Worked problems: an antibody Fv against a Paraburkholderia phasin

The target is a phasin protein from Paraburkholderia, and the sequence shown may be one domain of it. Phasins are best known for coating the granules in which bacteria store polyester. The site runs along two helical stretches, from K41 to Q51 and from P56 to A71, joined by a loop at S54 and S55. It mixes greasy residues (L45, L62, F64, A65, I69) with basic ones (K41, R47, R58, K61) and a pair of acids (E67, E68).

The binder is an antibody Fv with a heavy chain (HC) and a light chain (LC), each numbered sequentially from its first residue. All structures and binding verdicts here are computed from modelled complexes, not measured. Each mutant is compared with the best design so far, which at first is the starting design.

Target sequence: MTEDKSPLPQALEVPASDQLLDSILEKAATAAQRTVEQFAKLASLARAIEQCNSSPARRAKLLFAFEEIAASAEANARLDAEFFQGLRNGQILKRELRRAHYEHVEADADSEVTILAPSTMTRH
Starting design: VH: EVQLVESGGALVQPGRSLRLSCAASGFTVSEYVFHWVRQAPGKGLEWVSGISPDGSDKGYADSVKGRFTISRDNAKNSLYLQVNSLRAEDTALYYCVKFDYSRSRARGIRSFTEYWGQGTLVTVSS VL: DIVMTQFPLSLPVTPGEPASISCRSSQSHPDSDRDKYVDWYLQKPGQSPQLLIYLDWLRASGVPDRFSGSGSGTDFTLKISRVEAEDVGVYYCMQVSTPDTFGQGTRLEIK

Folding the sequences together gives this model.
């Protein structure tokens, strides 16, 4: 990730380098928070299932919901893994790091590109 | 193709018994959870009884416990509710309800809903 | 015994506008209330009930995404983002408990 090394007027892209890092960290934090919420819900369902010995309908609903939330959590984790693997494999990051490095090395400044993470948010 | 048809409701005197039936077509009853819900005329819904897919786990509302028995017959692909010692407050339209669900090949339940029959009317009047 | 109280009991709505129906469970123990869940049903005129939302927020198969649900503690809400004429009927909440207990119903009508 690039940082603000050169505060030129046409180099407002230096804040864009920090904005890129901030955007990636924000997406990571959002994904982590969603994971916290999904595990909290699975734990709540597990406790409700443990307490449910007298109603087949209640147990079935809780088990079906548990399986659905678990499947949703796996799907979200897969999308998050694809997003972070894409960053590691370098298609997006290599383009942006090479642009930022080229701008510092050759004194030709171009606007930096804001990277948007794939949509990985899960709604209940 | 999937159908639930309730039958066996009638006008009876207090203290009599009925056997309510829920005939299923288009699916196998032994694979699903079923329950009975009733609705008194002009009133809201009241859960009555439920049964697990293998029949090993059954539940009853306190108002019917000891008088009603839920069962199933896999050979006839049918669910039953034996309603004994009927009282005026048992007057209601009785619905048979199936939990209807599908699972993904890899991940468990992808969808869930309930399928309700049209109901069978039990009237208990002296 | 758990009592489920719905409000409002009658809800006239102009088509295309949102609607919100509330359900409150009688309180038992604070820790056990976090693990209590509500289902929502619609009974259209002359029809059998149909499941809309199960376990507070999970939409049943075939239910349009204009229906959504939420719950916190003992308070539960069903929302319809844009009411359509086919949404007319009586809405019931049910607490998934022992025994399963229905609210008294909310009649949604078109103004």

1. HC I109 in CDR-H3 becomes phenylalanine and LC L55 in CDR-L2 becomes aspartate. How does HC I109F + LC L55D compare with the starting design? Result: the mutant ranks worse, and the starting design stays. LC L55 originally lies against target K61, L62 and A65, while HC I109 has no steady contact. The model finds no reliable placement for either new side chain. A charged aspartate probably suits the greasy L62 and A65 poorly, though the two changes are not separated.

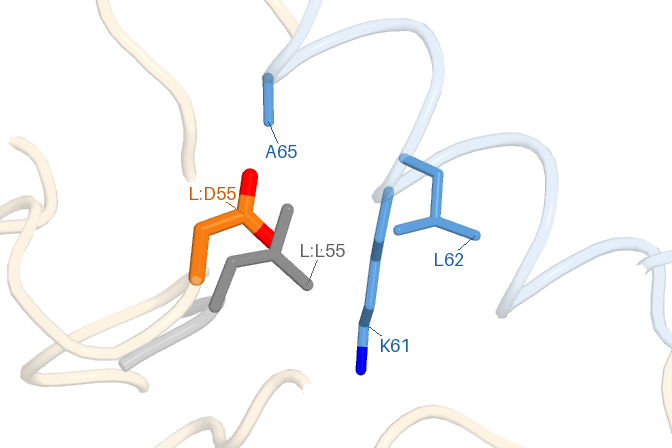
Close-up of LC L55D laid onto the earlier design's pose, with the old side chain in gray, the new one in orange and target K61, L62 and A65 in blue. In every panel, a dashed line is a polar contact in that particular model; the discussion ignores those that don't recur across predictions.

2. What follows from HC I109Y + LC W57N + LC V96D, one change in CDR-H3, one in CDR-L2 and one in CDR-L3? Result: the calculation disfavors this mutant, so none of it is kept. LC W57 had covered target K41 and I69, and LC V96 had rested on target R58; neither replacement is placed with confidence, nor is HC Y109. Asparagine offers much less surface than tryptophan, which may be part of the loss, but three changes share it.

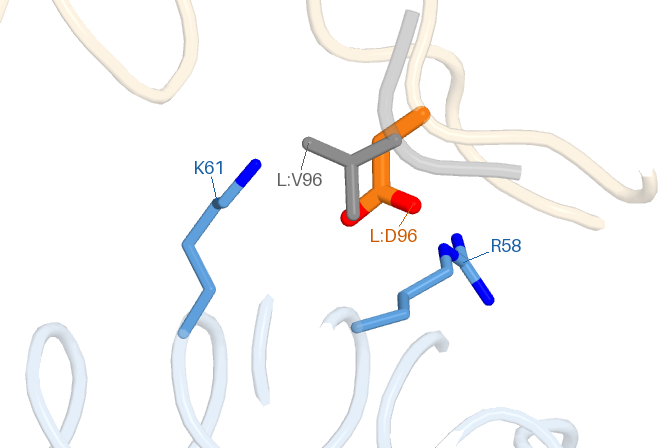
Close-up of LC V96D with target R58 and K61.

3. CDR-H2 takes two neighboring changes, HC G50P + HC S52N. Is the modelled interaction stronger or weaker? Result: it gets weaker, and the best design so far is unchanged. HC S52 sits against target P56, and HC G50 only grazes that same proline. Neither new residue has a dependable modelled position. Both are larger than what they replace, so crowding is possible, but the contacts do not settle it.

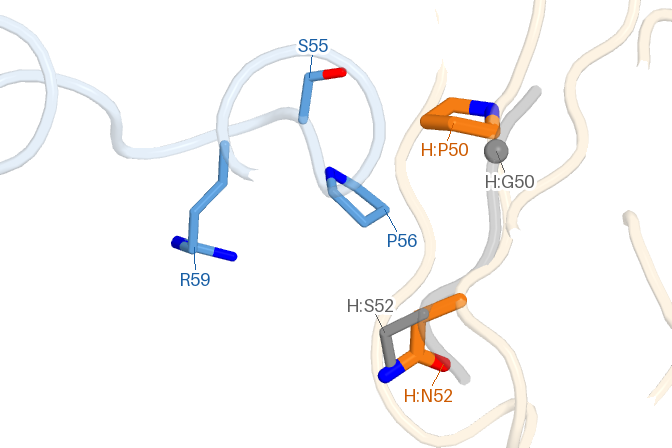
Close-up of HC G50P and HC S52N with target S55, P56 and R59.

4. Consider HC D57L + HC R107N + LC L55N, in CDR-H2, CDR-H3 and CDR-L2. Where does this mutant rank? Result: worse than the best design so far, which is retained. HC D57 had touched target P56, HC R107 had sat near the like-charged target R78, and LC L55 had covered target K61, L62 and A65. All three new side chains lack a trustworthy placement. Removing the HC R107 charge does not rescue the set; polar asparagine against L62 and A65 is one likely cost.

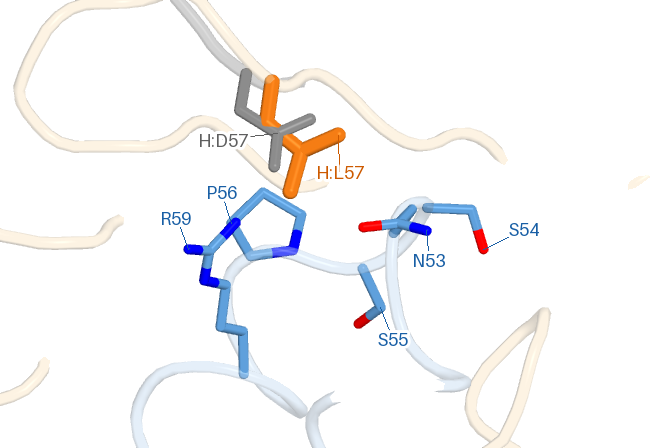
Close-up of HC D57L with target N53, S54, S55, P56 and R59.

5. Suppose HC G50 in CDR-H2 becomes tyrosine while LC D39 in CDR-L1 becomes serine. Does HC G50Y + LC D39S help? Result: the mutant is disfavored by the calculation and is dropped. LC D39 had formed a salt bridge with target K61 and packed against it; HC G50 had only brushed target P56. Neither substitute settles into a confident position. Serine carries no charge to answer K61, a plausible reason, though the bulky tyrosine arrives at the same time.

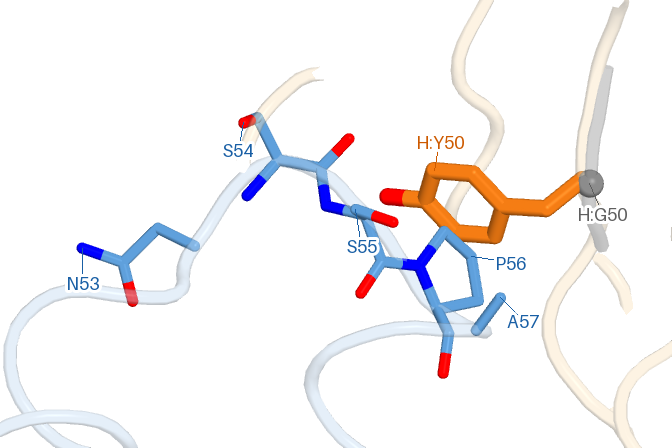
Close-up of HC G50Y laid onto the earlier design's pose, with target N53, S54, S55, P56 and A57.

6. LC D35V + LC S97N alters CDR-L1 and CDR-L3. What does trading an acid for a greasy residue do here? Result: the mutant ranks about level with the best design so far and does not replace it. LC D35 had given a hydrogen bond to target S44 and a salt bridge to target R47; LC V35 instead packs on target K41 and L45. The backbone of LC N97 hydrogen-bonds to target R58, which LC S97 had only grazed. LC D31 now bridges to R47, and LC R34 packs on target A40 and S44. These gains may offset the lost acid.

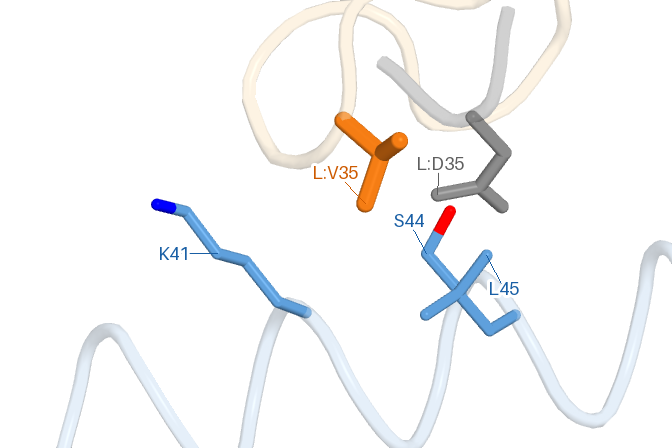
Close-up of LC D35V, with the old binder laid onto the new pose, and target K41, S44 and L45.

7. In LC Y37K + LC D100N, a CDR-L1 aromatic becomes a lysine and a CDR-L3 acid becomes neutral. What is the outcome? Result: the modelled interaction gets weaker, and the change is not carried forward. LC Y37 had hydrogen-bonded to target S44 and packed on target L45 and L62, whereas LC D100 had made only slight contact with target A57 and R58. The model is unsure where both replacements go. Lysine's charge probably fits poorly beside two leucines, but LC D100N may contribute.

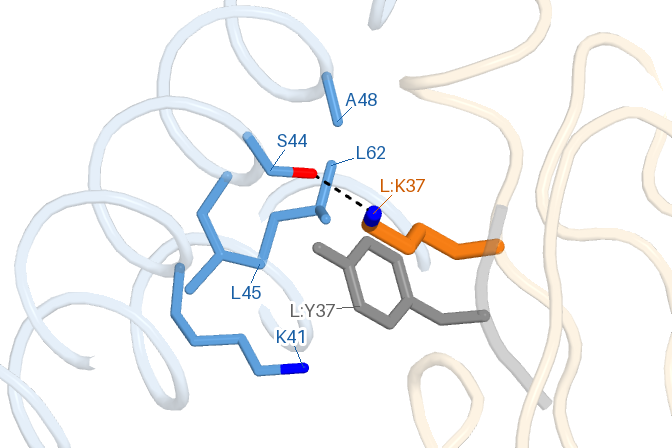
Close-up of LC Y37K with target K41, S44, L45, A48 and L62.

8. Two large aromatics are replaced in HC F99T + LC W57M, one in CDR-H3 and one in CDR-L2. How does the mutant fare? Result: it ranks worse, leaving the best design so far in place. HC F99 had packed on target A57, A60 and K61, and LC W57 on target K41 and I69. Neither new side chain is confidently placed. Methionine is smaller than tryptophan and lacks its flat ring, which may matter, but the pair cannot say which change costs more.

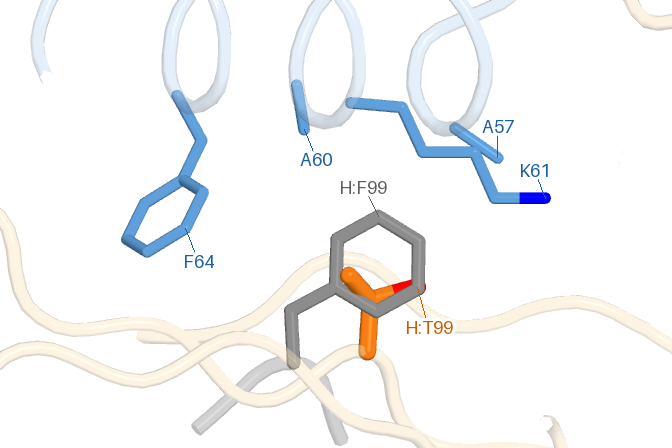
Close-up of HC F99T with target A57, A60, K61 and F64.

9. Now HC D54S + HC R110F + LC S97G spans CDR-H2, CDR-H3 and CDR-L3. Is it better or worse? Result: the mutant ranks better and becomes the best design so far, carrying all three changes. HC R110 had barely met target E68; HC F110 packs on target F64, E67, E68 and A71. The backbone of LC G97 hydrogen-bonds to target R58, HC R105 gains a salt bridge with target E67, and HC R103 packs on F64 and E67. HC V33 loses target P56 and LC Y37 loses target L62. Position 54 of HC touches nothing steadily before or after. The new aromatic contact with F64 is a likely contributor, not a proven one.

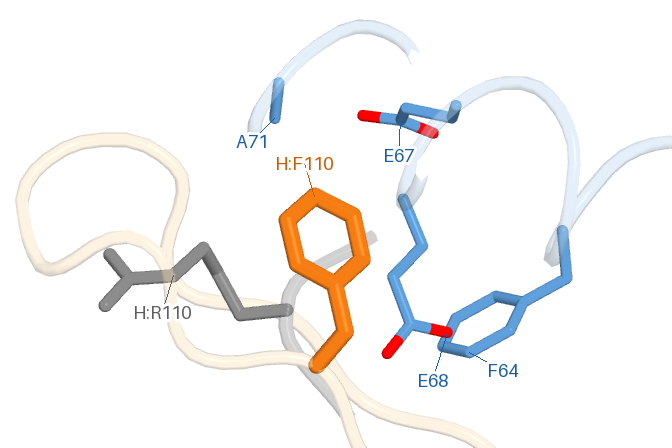
Close-up of HC R110F with target F64, E67, E68 and A71.

10. The new best design receives LC Y54K + LC P99Y, in the framework and CDR-L3. What does the calculation say? Result: it strongly disfavors the mutant, which ranks far worse and is set aside. LC Y54 had hydrogen-bonded to target E68, and LC P99 had only skimmed target R58. The modelled positions of both replacements are unreliable. Lysine could in principle attract E68, so the contacts do not explain so large a drop.

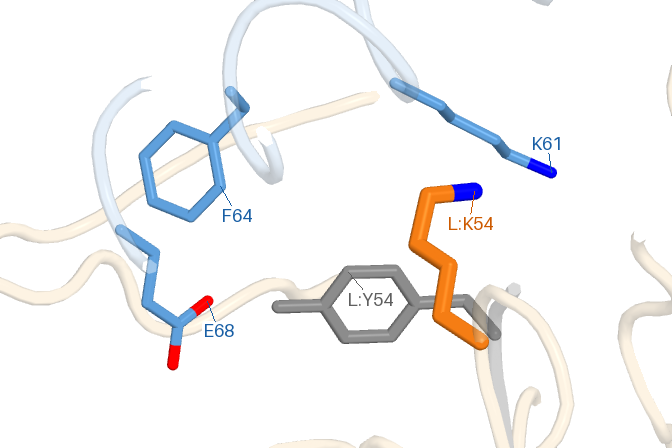
Close-up of LC Y54K laid onto the earlier design's pose, with target K61, F64 and E68.

11. What happens when LC Y37 in CDR-L1 loses only its hydroxyl and LC D56 in CDR-L2 loses its charge, giving LC Y37F + LC D56N? Result: the modelled interaction gets stronger, and both changes enter the best design so far. LC Y37 had hydrogen-bonded to target S44 and packed on target L45 and A48; LC F37 gives up that bond and packs on S44, L45, A48 and L62. Position 56 of LC has no steady contact either way. LC L55 gains K61, LC L58 gains I69 and HC R105 packs on E67, while HC F99 loses A60, HC R103 no longer packs on E67 and LC Y41 loses its hydrogen bond to K61. A purely greasy ring probably suits this leucine-lined spot.

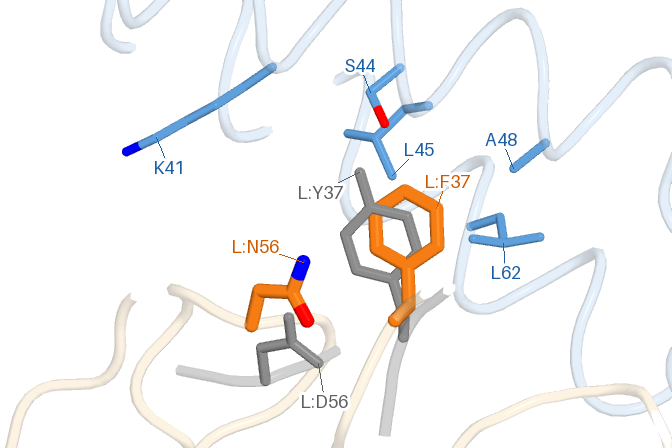
Close-up of LC Y37F and LC D56N with target K41, S44, L45, A48 and L62.

12. HC R103Q + LC W57M removes a charge from CDR-H3 and a tryptophan from CDR-L2. Where does it land? Result: far worse than the best design so far, which stands. HC R103 had packed on target F64 and bridged to target E67, and LC W57 had covered target K41 and I69. Neither new residue has a credible placement. Neutral glutamine cannot form the salt bridge, a probable cost, shared to an unknown degree with the lost tryptophan.

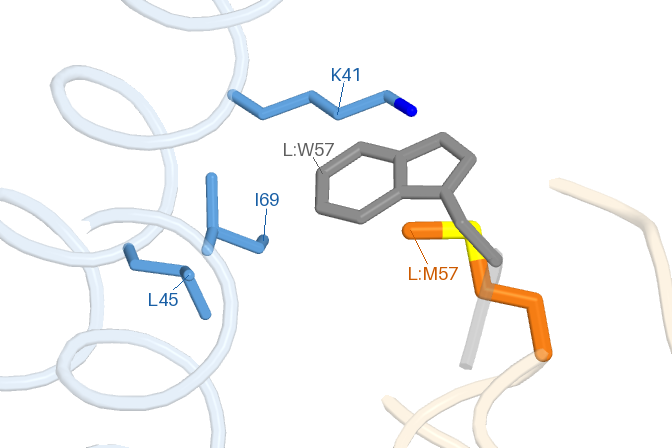
Close-up of LC W57M with target K41, L45 and I69.

13. Both changes in HC F99E + LC R34E introduce an acid, in CDR-H3 and CDR-L1. Does the ranking rise or fall? Result: it rises, and the mutant is the best design so far. HC F99 had packed on target A57 and K61, yet HC E99 has no steady contact, so the contacts show no gain there. LC R34 had sat close to the like-charged target R47; LC E34 just grazes target Q51. Relief of that repulsion is a reasonable inference, though the changes arrive together.

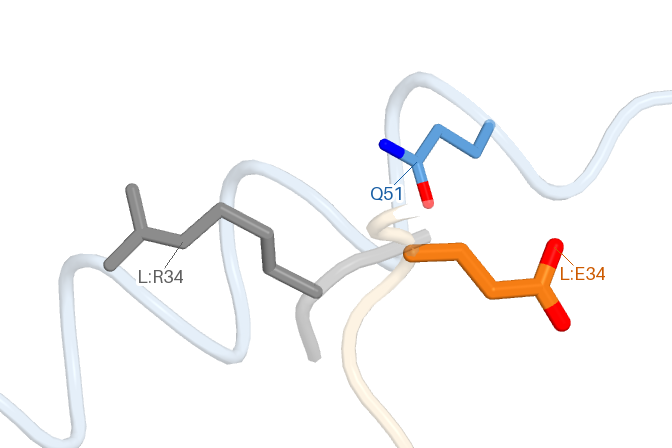
Close-up of LC R34E with target Q51.

14. LC D35E + LC V96I makes two conservative changes, in CDR-L1 and CDR-L3. Is there any difference? Result: practically none; the mutant is on a par with the best design so far and is not adopted. LC E35 keeps the hydrogen bond to target S44 and the salt bridge to target R47, adding contact with target A48 and a backbone hydrogen bond to target Q51. LC D33 also gains a backbone hydrogen bond to Q51, LC I96 still packs on target R58, and LC F37 loses S44. Keeping the acid's charge probably explains the similarity.

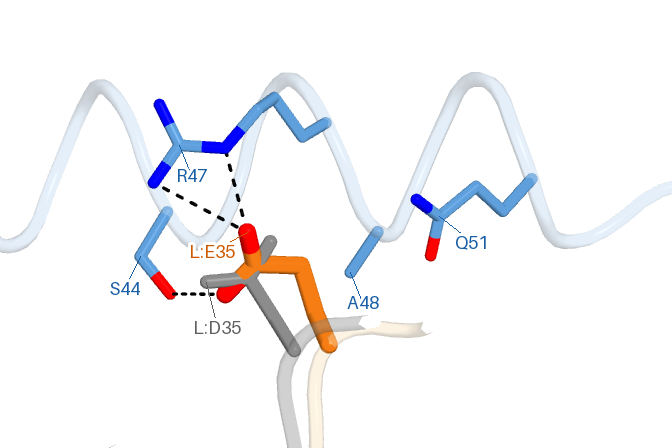
Close-up of LC D35E with target S44, R47, A48 and Q51.

15. HC R103 in CDR-H3 becomes tyrosine and LC D100 in CDR-L3 becomes glutamate. How does HC R103Y + LC D100E rank? Result: far worse, so the best design so far is kept. HC R103 had packed on target F64 and bridged to target E67; LC D100 had only touched the edge of target R58. Neither replacement is modelled with confidence. Tyrosine is aromatic but lacks the positive charge that answers E67, the likelier source of the loss.

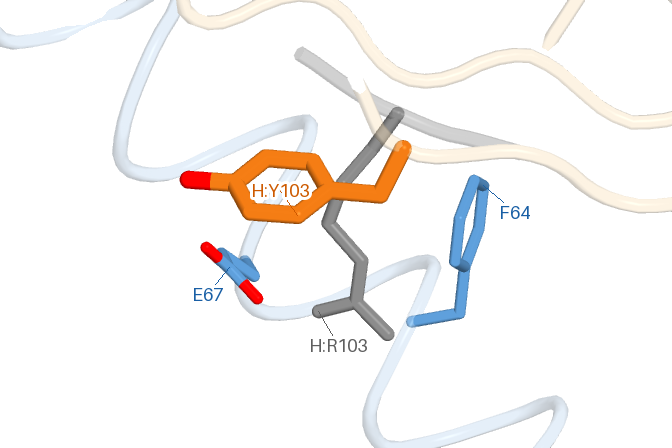
Close-up of HC R103Y laid onto the earlier design's pose, with target F64 and E67.

16. HC S52G + HC R103Y + LC D35E combines changes in CDR-H2, CDR-H3 and CDR-L1. What is the verdict? Result: the mutant is heavily disfavored by the calculation and is rejected. HC S52 had made slight contact with target A57, HC R103 had held target F64 and E67, and LC D35 had engaged target S44 and R47. No new side chain has a secure placement. Losing the arginine's charge beside E67 is again a likely cost, but the trio does not isolate it.

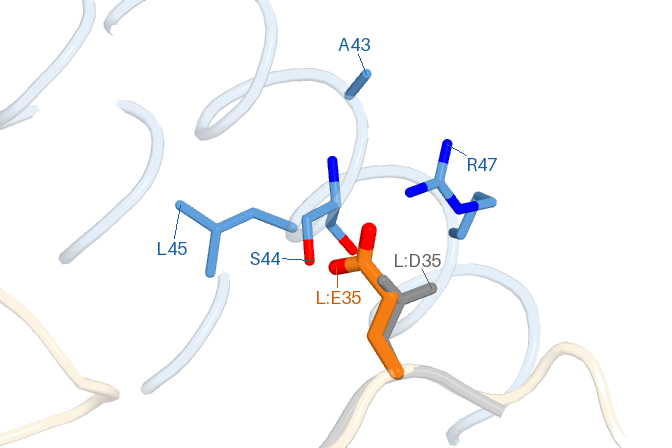
Close-up of LC D35E laid onto the earlier design's pose, with target A43, S44, L45 and R47.

The overall best is therefore the mutant from problem 13. It carries HC D54S, F99E and R110F with LC R34E, Y37F, D56N and S97G, and it ranks far better than the starting design. Its predicted interface is only moderately confident.

Final design: VH: EVQLVESGGALVQPGRSLRLSCAASGFTVSEYVFHWVRQAPGKGLEWVSGISPSGSDKGYADSVKGRFTISRDNAKNSLYLQVNSLRAEDTALYYCVKEDYSRSRARGIFSFTEYWGQGTLVTVSS VL: DIVMTQFPLSLPVTPGEPASISCRSSQSHPDSDEDKFVDWYLQKPGQSPQLLIYLNWLRASGVPDRFSGSGSGTDFTLKISRVEAEDVGVYYCMQVGTPDTFGQGTRLEIK

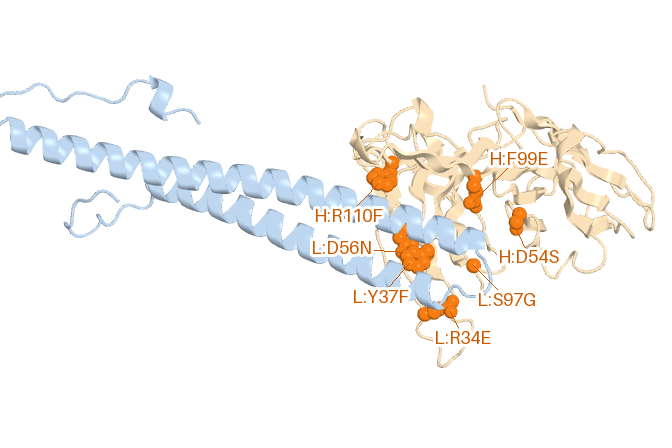
The whole final complex, with the target in pale blue, the binder in pale orange and the side chains that differ from the start as orange spheres.

What does this target want from a binder? The predictions favor a positive charge at HC 103, facing target E67 and F64: glutamine once and tyrosine twice all appear in mutants that rank far worse, always with other changes. They favor an aromatic at HC 110, against F64 and A71, though that rests on one joint success. On LC, position 37 favors a greasy ring beside L45, A48 and L62, and lysine there looks poor. Tryptophan at LC 57 and leucine at LC 55 are best kept, since every tested replacement sits in a losing mutant.

Charge should complement the target's basic residues. An acid at LC 39 matches K61, and one at LC 35 matches R47, although valine at 35 holds level in one combination. At LC 34, next to R47, an arginine is best avoided. LC 97 can be small, as its backbone reaches R58. Large residues at HC 50 are a risk, with proline and tyrosine both in losing mutants. HC 99 stays open: threonine appears in a loss and glutamate in a gain, without a contact to explain it. Because every mutant joins several changes, these are leanings of the model, and whether the final design truly binds is unknown.